Minibinder variants against a peptidyl-prolyl cis-trans isomerase

The starting design was a 63-residue helical minibinder, modelled with its second and third helices and its C-terminal loop against a peptidyl-prolyl cis-trans isomerase. All structures and all effects of mutations described here were computed, not measured.

Target sequence: MSNQGKKVKTHYRGTLDDGTQFDSSYDRGEPLEFTCGAGQMIKGFDAAVVDMQVGEKKTVHIPAADAYGEHNPEMVLTFPAEQVPNIEQIEKGMKLFLSTPSGMPVPAVVIDVTPEAVTLDANHELAGKDLNFDIELVEVEG

Starting design: SSPKEEKEYEELFEELLRKSGVDEPMLRQFLEIMKNQGYSPKEAKEMFKEFYRLYFPLRLPLQ

Modelled complex:
Amino acid sequence: MSNQGKKVKTHYRGTLDDGTQFDSSYDRGEPLEFTCGAGQMIKGFDAAVVDMQVGEKKTVHIPAADAYGEHNPEMVLTFPAEQVPNIEQIEKGMKLFLSTPSGMPVPAVVIDVTPEAVTLDANHELAGKDLNFDIELVEVEG
Amino acid sequence: SSPKEEKEYEELFEELLRKSGVDEPMLRQFLEIMKNQGYSPKEAKEMFKEFYRLYFPLRLPLQ
């Protein structure tokens, strides 16, 4: 029987293709709890758990499209230097929030600074990256 | 904003810094944006919790 719609608890370790760990529930000491198939997790993680059995361990490779998405060049934004407050404090690699009309601030990283302009990348840090997960299903409720 | 509201924002900053692991300059920017847009500390906390859910979906929700 599918885990679709059920609350589950999973342990996981996430790595990039080069082996770099980007996240781990083991490091936090608590399993991740979510409702399977409810859109609460990245698509590829959710899909991996849907048919797991309690006690099962699974290693999956999740392409970027099913993870945090492809890198979107439309989310790379350039602002004239005149519009950037405190520009003398802005450095390449700096992380900051952009204000948006919706009211939800959007995180971005500074990827270029010139006398004329600042360029920011507002993509998720993992956009465009394939992910590898070691997943352990520890509990299913319901 | 009132002195009481300023104190509540400072308490919220300390709480979220401890609970979220978000970098201190970024958290200050987030809360300054909320303050400048007229949100109360309570509304700002709810907005931050929604941001956190969207950007860290593989972590436990903040309380």

On binder helix 2, M26, Q29, F30, I33 and M34 covered a patch around target F97 and P105. From helix 3, M47 and E50 met target M104, F51 met target F97 and P107, and Y55 reached target P107 and H124. In the binder's loop, P57 rested on target Y68, L58 sat among target Y12, M41, F45 and F133, and R59 lay near target R28.

Mutant 1. Relative to the starting design, Y55Q was predicted to bind better. At the end of helix 3, glutamine kept both the packing against target P107 and the backbone hydrogen bond to target H124. Elsewhere, binder R59 gained a salt bridge to target D23, so the benefit may have been indirect. This mutant became the working design.

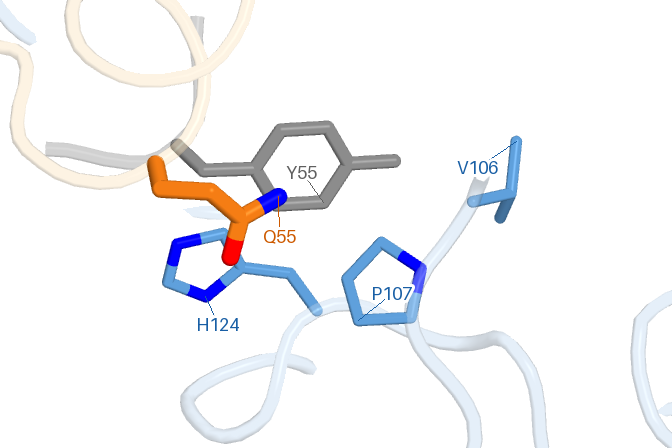
Y55Q beside target V106, P107 and H124, with the old side chain gray, the new one orange and target residues blue. Only one of the repeated predictions is pictured each time, with dashes for its possible hydrogen bonds; the discussion ignores those that don't recur across predictions.

Mutant 2. The L58Y variant was expected to bind less strongly than the working design. The loop leucine had nestled among target Y12, L32, M41, F45 and F133, its backbone hydrogen-bonded to target Y12 and R28. The tyrosine variant could not be placed reliably. A larger, hydroxyl-bearing ring may fit this hydrophobic pocket poorly, and L58 was kept.

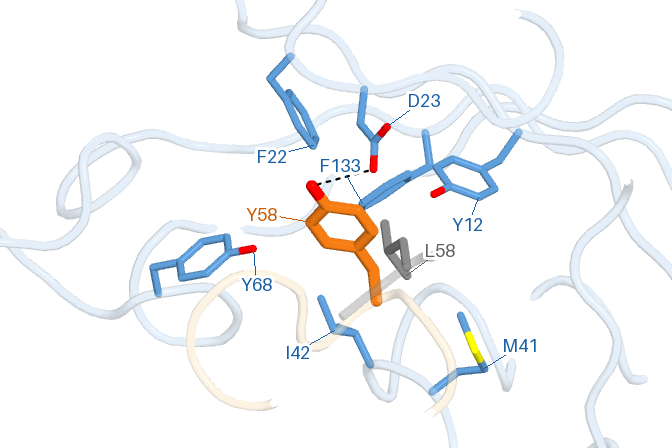
L58Y among target Y12, F22, M41, I42 and F133.

Mutant 3. Engineered into the working design, the E50F mutation greatly loosened predicted binding. On helix 3, the glutamate had leaned against target M104. Phenylalanine often pairs well with methionine, but no dependable binding arrangement emerged, and that old contact did not explain the loss. E50 stayed.

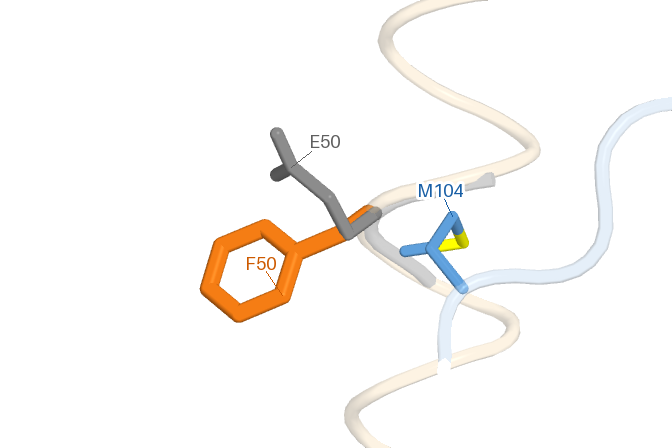
E50F near target M104, overlaid on the earlier design's pose.

Mutant 4. The L60Q variant was modelled as binding about as tightly as the working design. The loop leucine had touched target E30 and E33, whereas glutamine touched only the latter. Binder Q29 meanwhile picked up target L96. The exchange appeared neutral, and the mutant was not adopted.

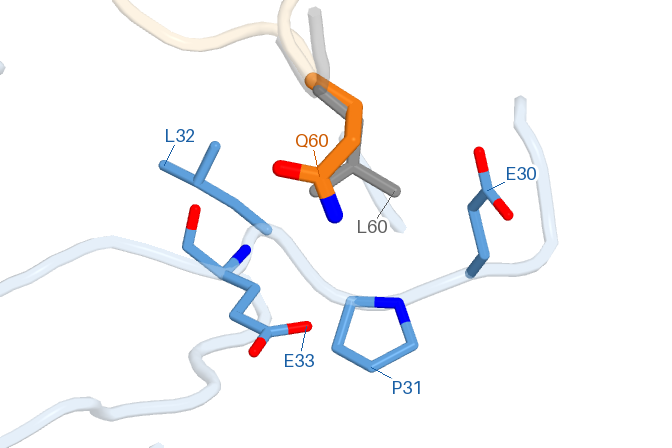
L60Q alongside target E30, P31, L32 and E33.

Mutant 5. For the P25E+Q29A+L60Q variant, the computed strength of binding grew. On helix 2, position 25 had no consistent target contact before or after, and the shorter A29 still reached target F97. In the loop, Q60 traded leucine's packing against target E30 and E33 for a hydrogen bond to the target E33 backbone. L60Q alone had made little difference, and no single mutation could be credited. All three were carried forward.

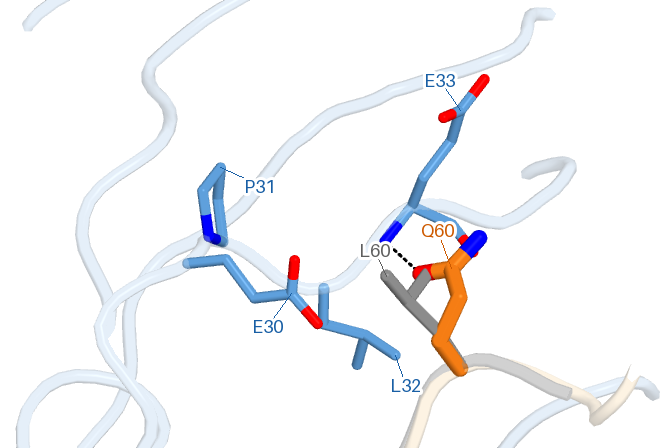
L60Q, one of the three mutations, beside target E30, P31, L32 and E33.

Mutant 6. Once R59Y was made, the binder was predicted to grip far more loosely than the working design. The loop arginine had lain against target R28 despite their shared positive charge. Tyrosine removed that charge, yet left the binder's placement uncertain. Arginine's ability to pair with target D23, seen in mutant 1, may matter, although the working design lacked that bridge at this stage. R59 was retained.

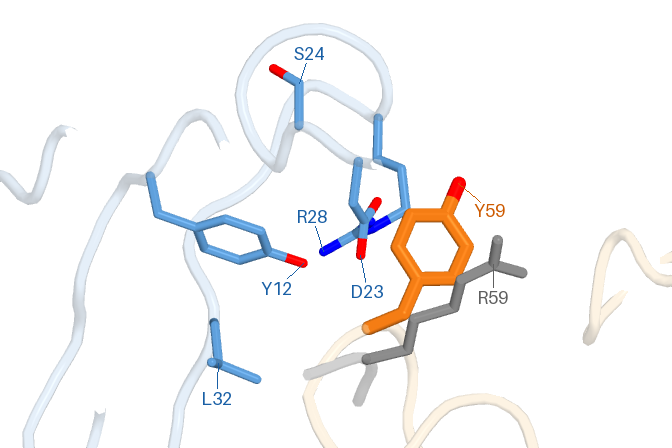
R59Y superimposed on the earlier pose, near target Y12, D23 and R28.

Mutant 7. Relative to the working design, M26R+F30Y+R59H was predicted to bind far worse. On helix 2, M26 had contacted target F97, and F30 had contacted target F97, M104 and P105, while loop residue R59 lay against target R28. The mutant gave no trustworthy complex. Adding charge and a hydroxyl to a nonpolar face could have been costly, as could losing R59, but the effects were inseparable. None was kept.

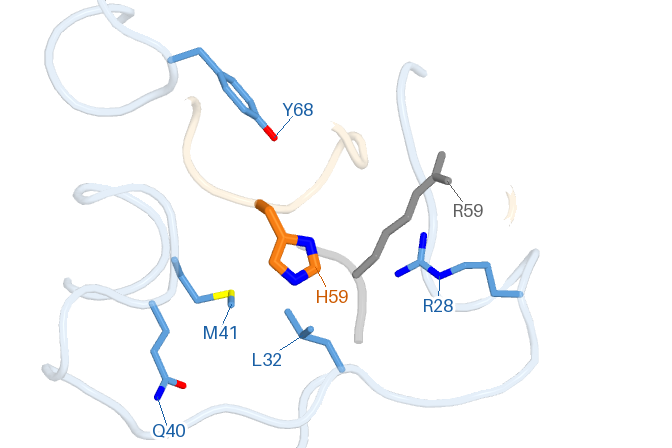
R59H on the earlier design's pose, with target R28, L32, Q40, M41 and Y68.

Mutant 8. The P57L variant was expected to bind much less strongly. The loop proline had rested on the ring of target Y68, and with leucine the binding mode was unresolved. Proline both stacks well on aromatic rings and restricts the backbone, which may help position binder L58. The working design was unchanged.

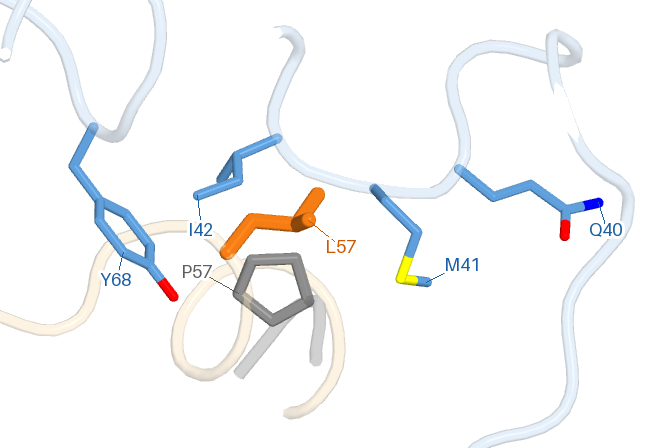
P57L laid over the earlier pose, beside target Q40, M41, I42 and Y68.

Mutant 9. Introduced into the working design, I33H tightened modelled binding. Histidine preserved this helix 2 position's packing against target F97 and P105, added contact with target S99, and hydrogen-bonded to both that serine and the target F97 backbone. Target K95 also gained a salt bridge from binder D23, while binder E25 packed against it and hydrogen-bonded to its backbone. These additions apparently outweighed binder F30 and F51 losing touch with target M104. H33 was carried forward.

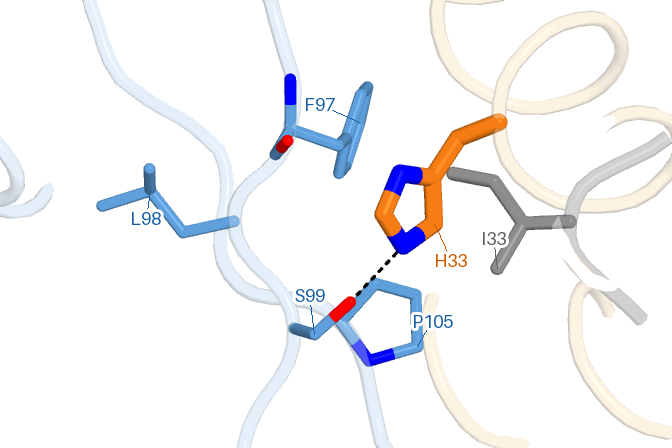
I33H with target F97, L98, S99 and P105.

Mutant 10. The Q37E variant was computed to bind more tightly than the working design. Both glutamine and glutamate only grazed target S99 from helix 2, so the contacts did not show why the acidic residue was favored. E37 joined the working design.

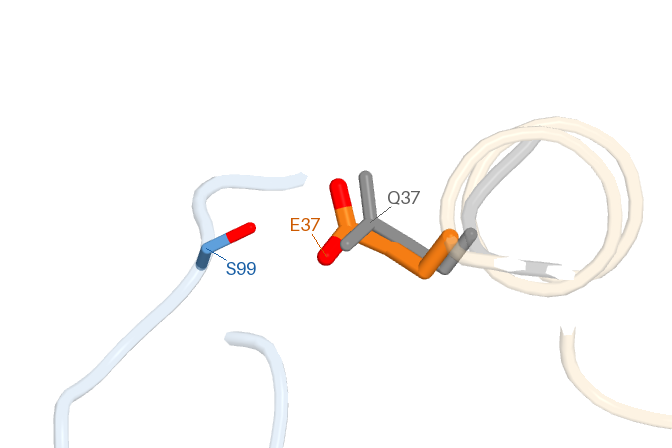
Q37E near target S99.

Mutant 11. For the A29S variant, predicted binding strength shrank sharply. Serine still met target F97 from helix 2, and binder M47 gained target G103, but binder D23 and E25 lost their hold on target K95. A polar side chain may sit poorly against the aromatic ring and shift the start of the helix. A29 was kept.

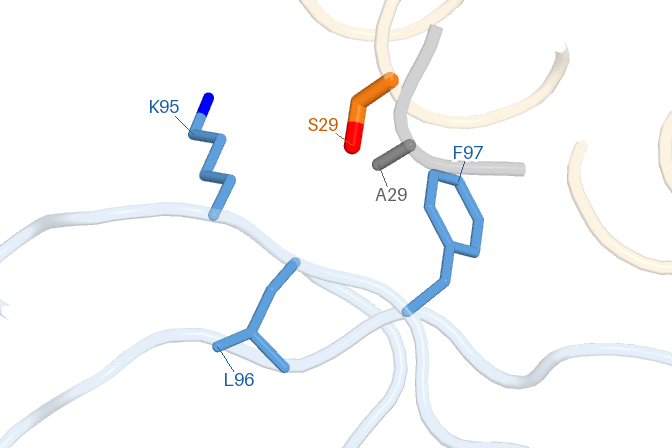
A29S facing target K95, L96 and F97.

Mutant 12. With F30R in place, the binder was expected to hold the target far more loosely than the working design. The phenylalanine on helix 2 had covered target F97 and P105, and the arginine variant had no well-defined placement. Burying a charge against those nonpolar rings was the likely cost. F30 stayed.

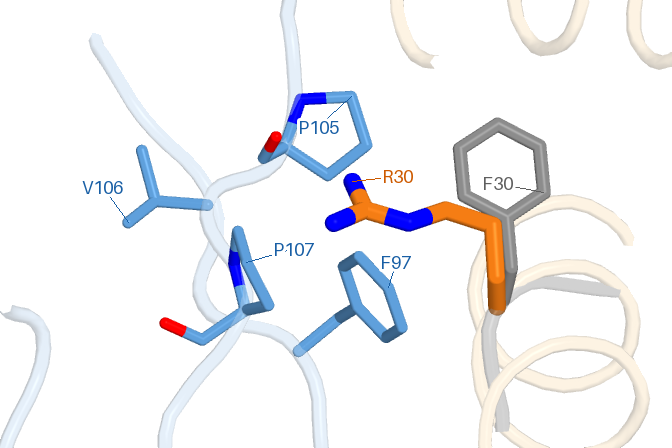
F30R overlaid on the earlier pose, with target F97, P105, V106 and P107.

Mutant 13. Compared with the working design, M26G+E50L+P57K was predicted to bind far worse. Binder M26 had touched target F97, binder E50 target M104, and binder P57 target Y68, so both contacting helices and the loop changed together. No reliable complex resulted. Glycine removes packing and tends to weaken helices, and lysine lacks proline's rigidity, but no one mutation could be blamed. All three were dropped.

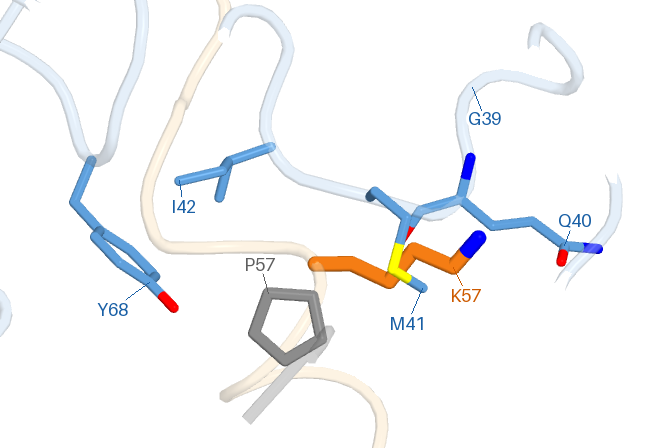
P57K on the earlier design's pose, near target Q40, M41, I42 and Y68.

Mutant 14. The P57L variant, now in a background containing H33 and E37, was again modelled as binding much less strongly. This time the leucine could be located: it had lost target Y68 and only brushed target M41, while binder M47 gained target P105. That supported the inference that proline's shape matters more here than hydrophobic bulk. P57 remained.

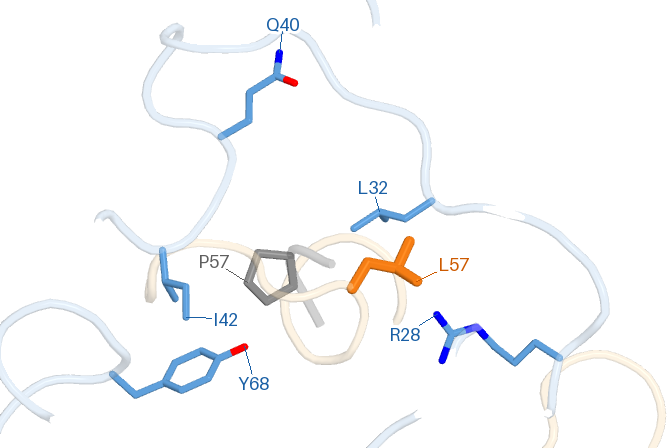
P57L with target R28, L32, Q40, I42 and Y68.

Mutant 15. Built into the working design, the A29Q reversion loosened predicted binding. As with serine, contact with target F97 survived and binder M47 reached target G103, but binder D23 and E25 released target K95. The larger glutamine cost less than serine, so size alone was no explanation. Alanine's nonpolar character and strong helix preference may both count, and it was retained.

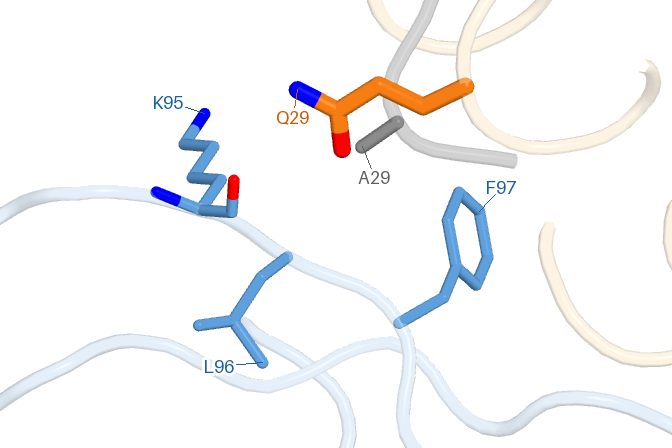
A29Q beside target K95, L96 and F97.

Mutant 16. The M34I variant was computed to bind less tightly than the working design. Either residue reached target P105 from helix 2, but with isoleucine, binder M47 lost target M104. The branched side chain may have disturbed how the neighboring helix sat. M34 was kept.

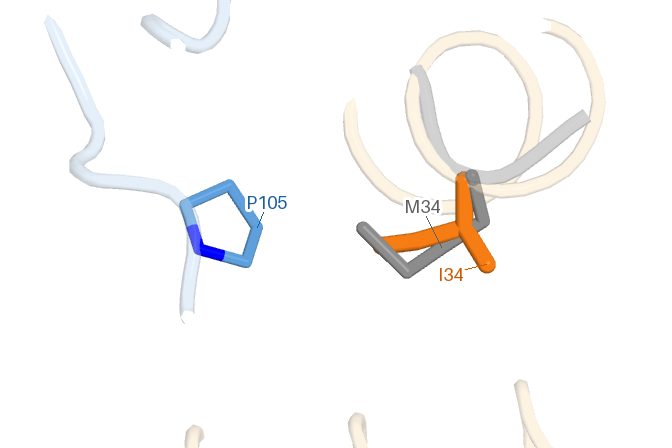
M34I next to target P105.

Mutant 17. For the D23W variant, expected binding strength fell steeply. In the loop before helix 2, the binder's aspartate had formed a salt bridge with target K95, whereas tryptophan merely lay against the lysine. Binder E25 also lost its contacts there, while binder M47 gained target G103. Packing seemed a poor substitute for charge pairing, and the aspartate stayed.

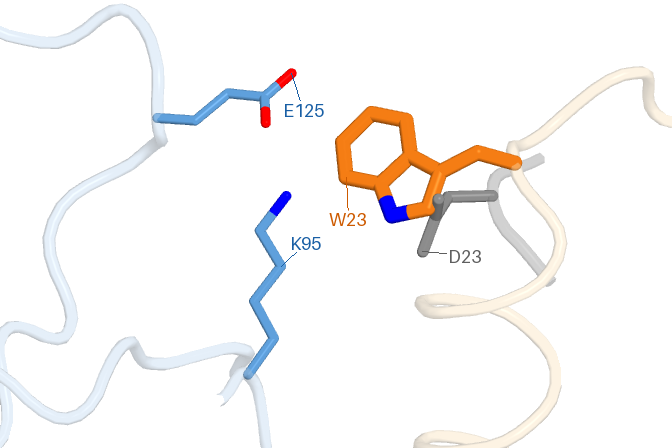
Binder mutation D23W with target K95 and E125.

Mutant 18. Once H33W was made, the predicted grip was far looser than that of the working design. Tryptophan still covered target F97, S99 and P105 from helix 2, but lost target L98 and the hydrogen bonds to target S99 and the F97 backbone. Since isoleucine had also lacked those bonds, histidine's advantage probably lay in its compact, polar ring. H33 was retained.

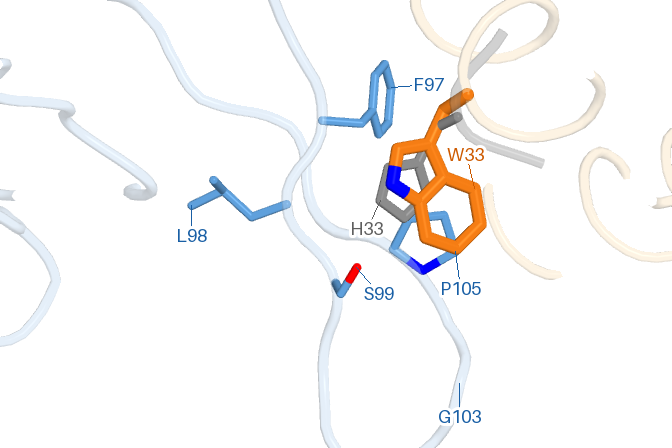
H33W among target F97, L98, S99, G103 and P105.

Mutant 19. Relative to the working design, Q55Y was predicted to bind better. Glutamine at the end of helix 3 had by now kept only its backbone hydrogen bond to target H124. Tyrosine preserved it, packed against target P107, H124 and E125, and hydrogen-bonded to the target E125 backbone. Binder A29 also gained target L96. This reversed mutant 1, perhaps because tyrosine now made contacts it had lacked in the starting design. Y55 was adopted.

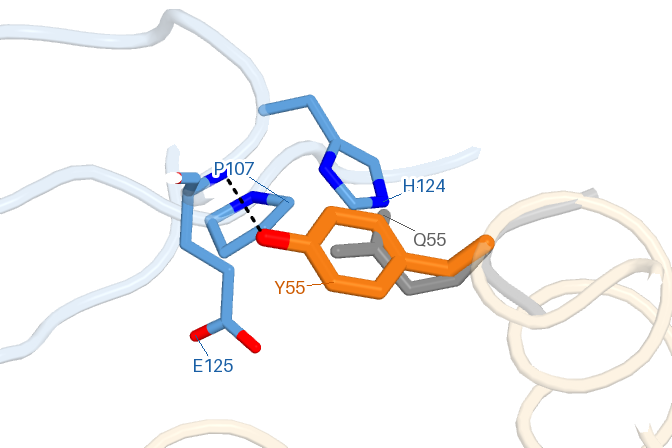
Q55Y beside target P107, H124 and E125.

Mutant 19 was the best design overall. It differed from the start by P25E+Q29A+I33H+Q37E+L60Q and was predicted to bind far better, with a confidently modelled interface.

Final design: SSPKEEKEYEELFEELLRKSGVDEEMLRAFLEHMKNEGYSPKEAKEMFKEFYRLYFPLRQPLQ

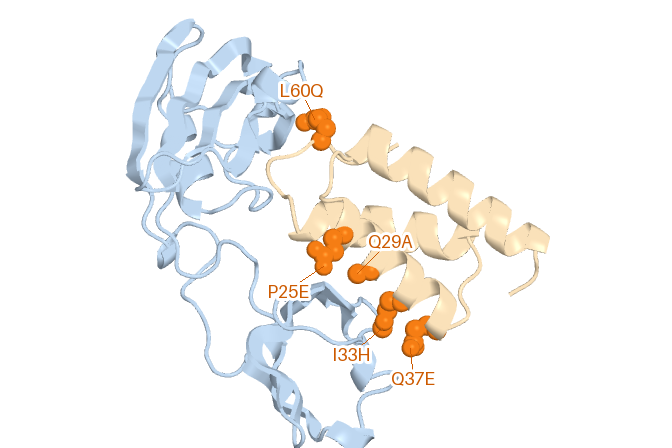
The final complex, with the target pale blue, the binder pale orange and side chains that differ from the start as orange spheres.

For this target, the predictions favored a nonpolar helix face over target F97 and P105, supplied by binder M26, A29, F30 and M34, with polar partners at its edges. Those partners were histidine at binder position 33 for target S99 and the F97 backbone, and binder D23 and E25 for target K95. Glutamate was also preferred at binder positions 37 and 50, for reasons the contacts left open. On helix 3, M47 and F51 extended the packing to target M104 and P107, though neither was varied, and tyrosine was favored at 55 only in the background where it reached target E125. In the binder's loop, the predictions favored P57 against target Y68, L58 in the hydrophobic pocket and R59 near target D23, while position 60 accepted leucine or glutamine. They argued against serine or glutamine at binder position 29, arginine at 30, isoleucine at 34, leucine at 57, and bulky aromatic replacements at 23, 33, 50, 58 and 59.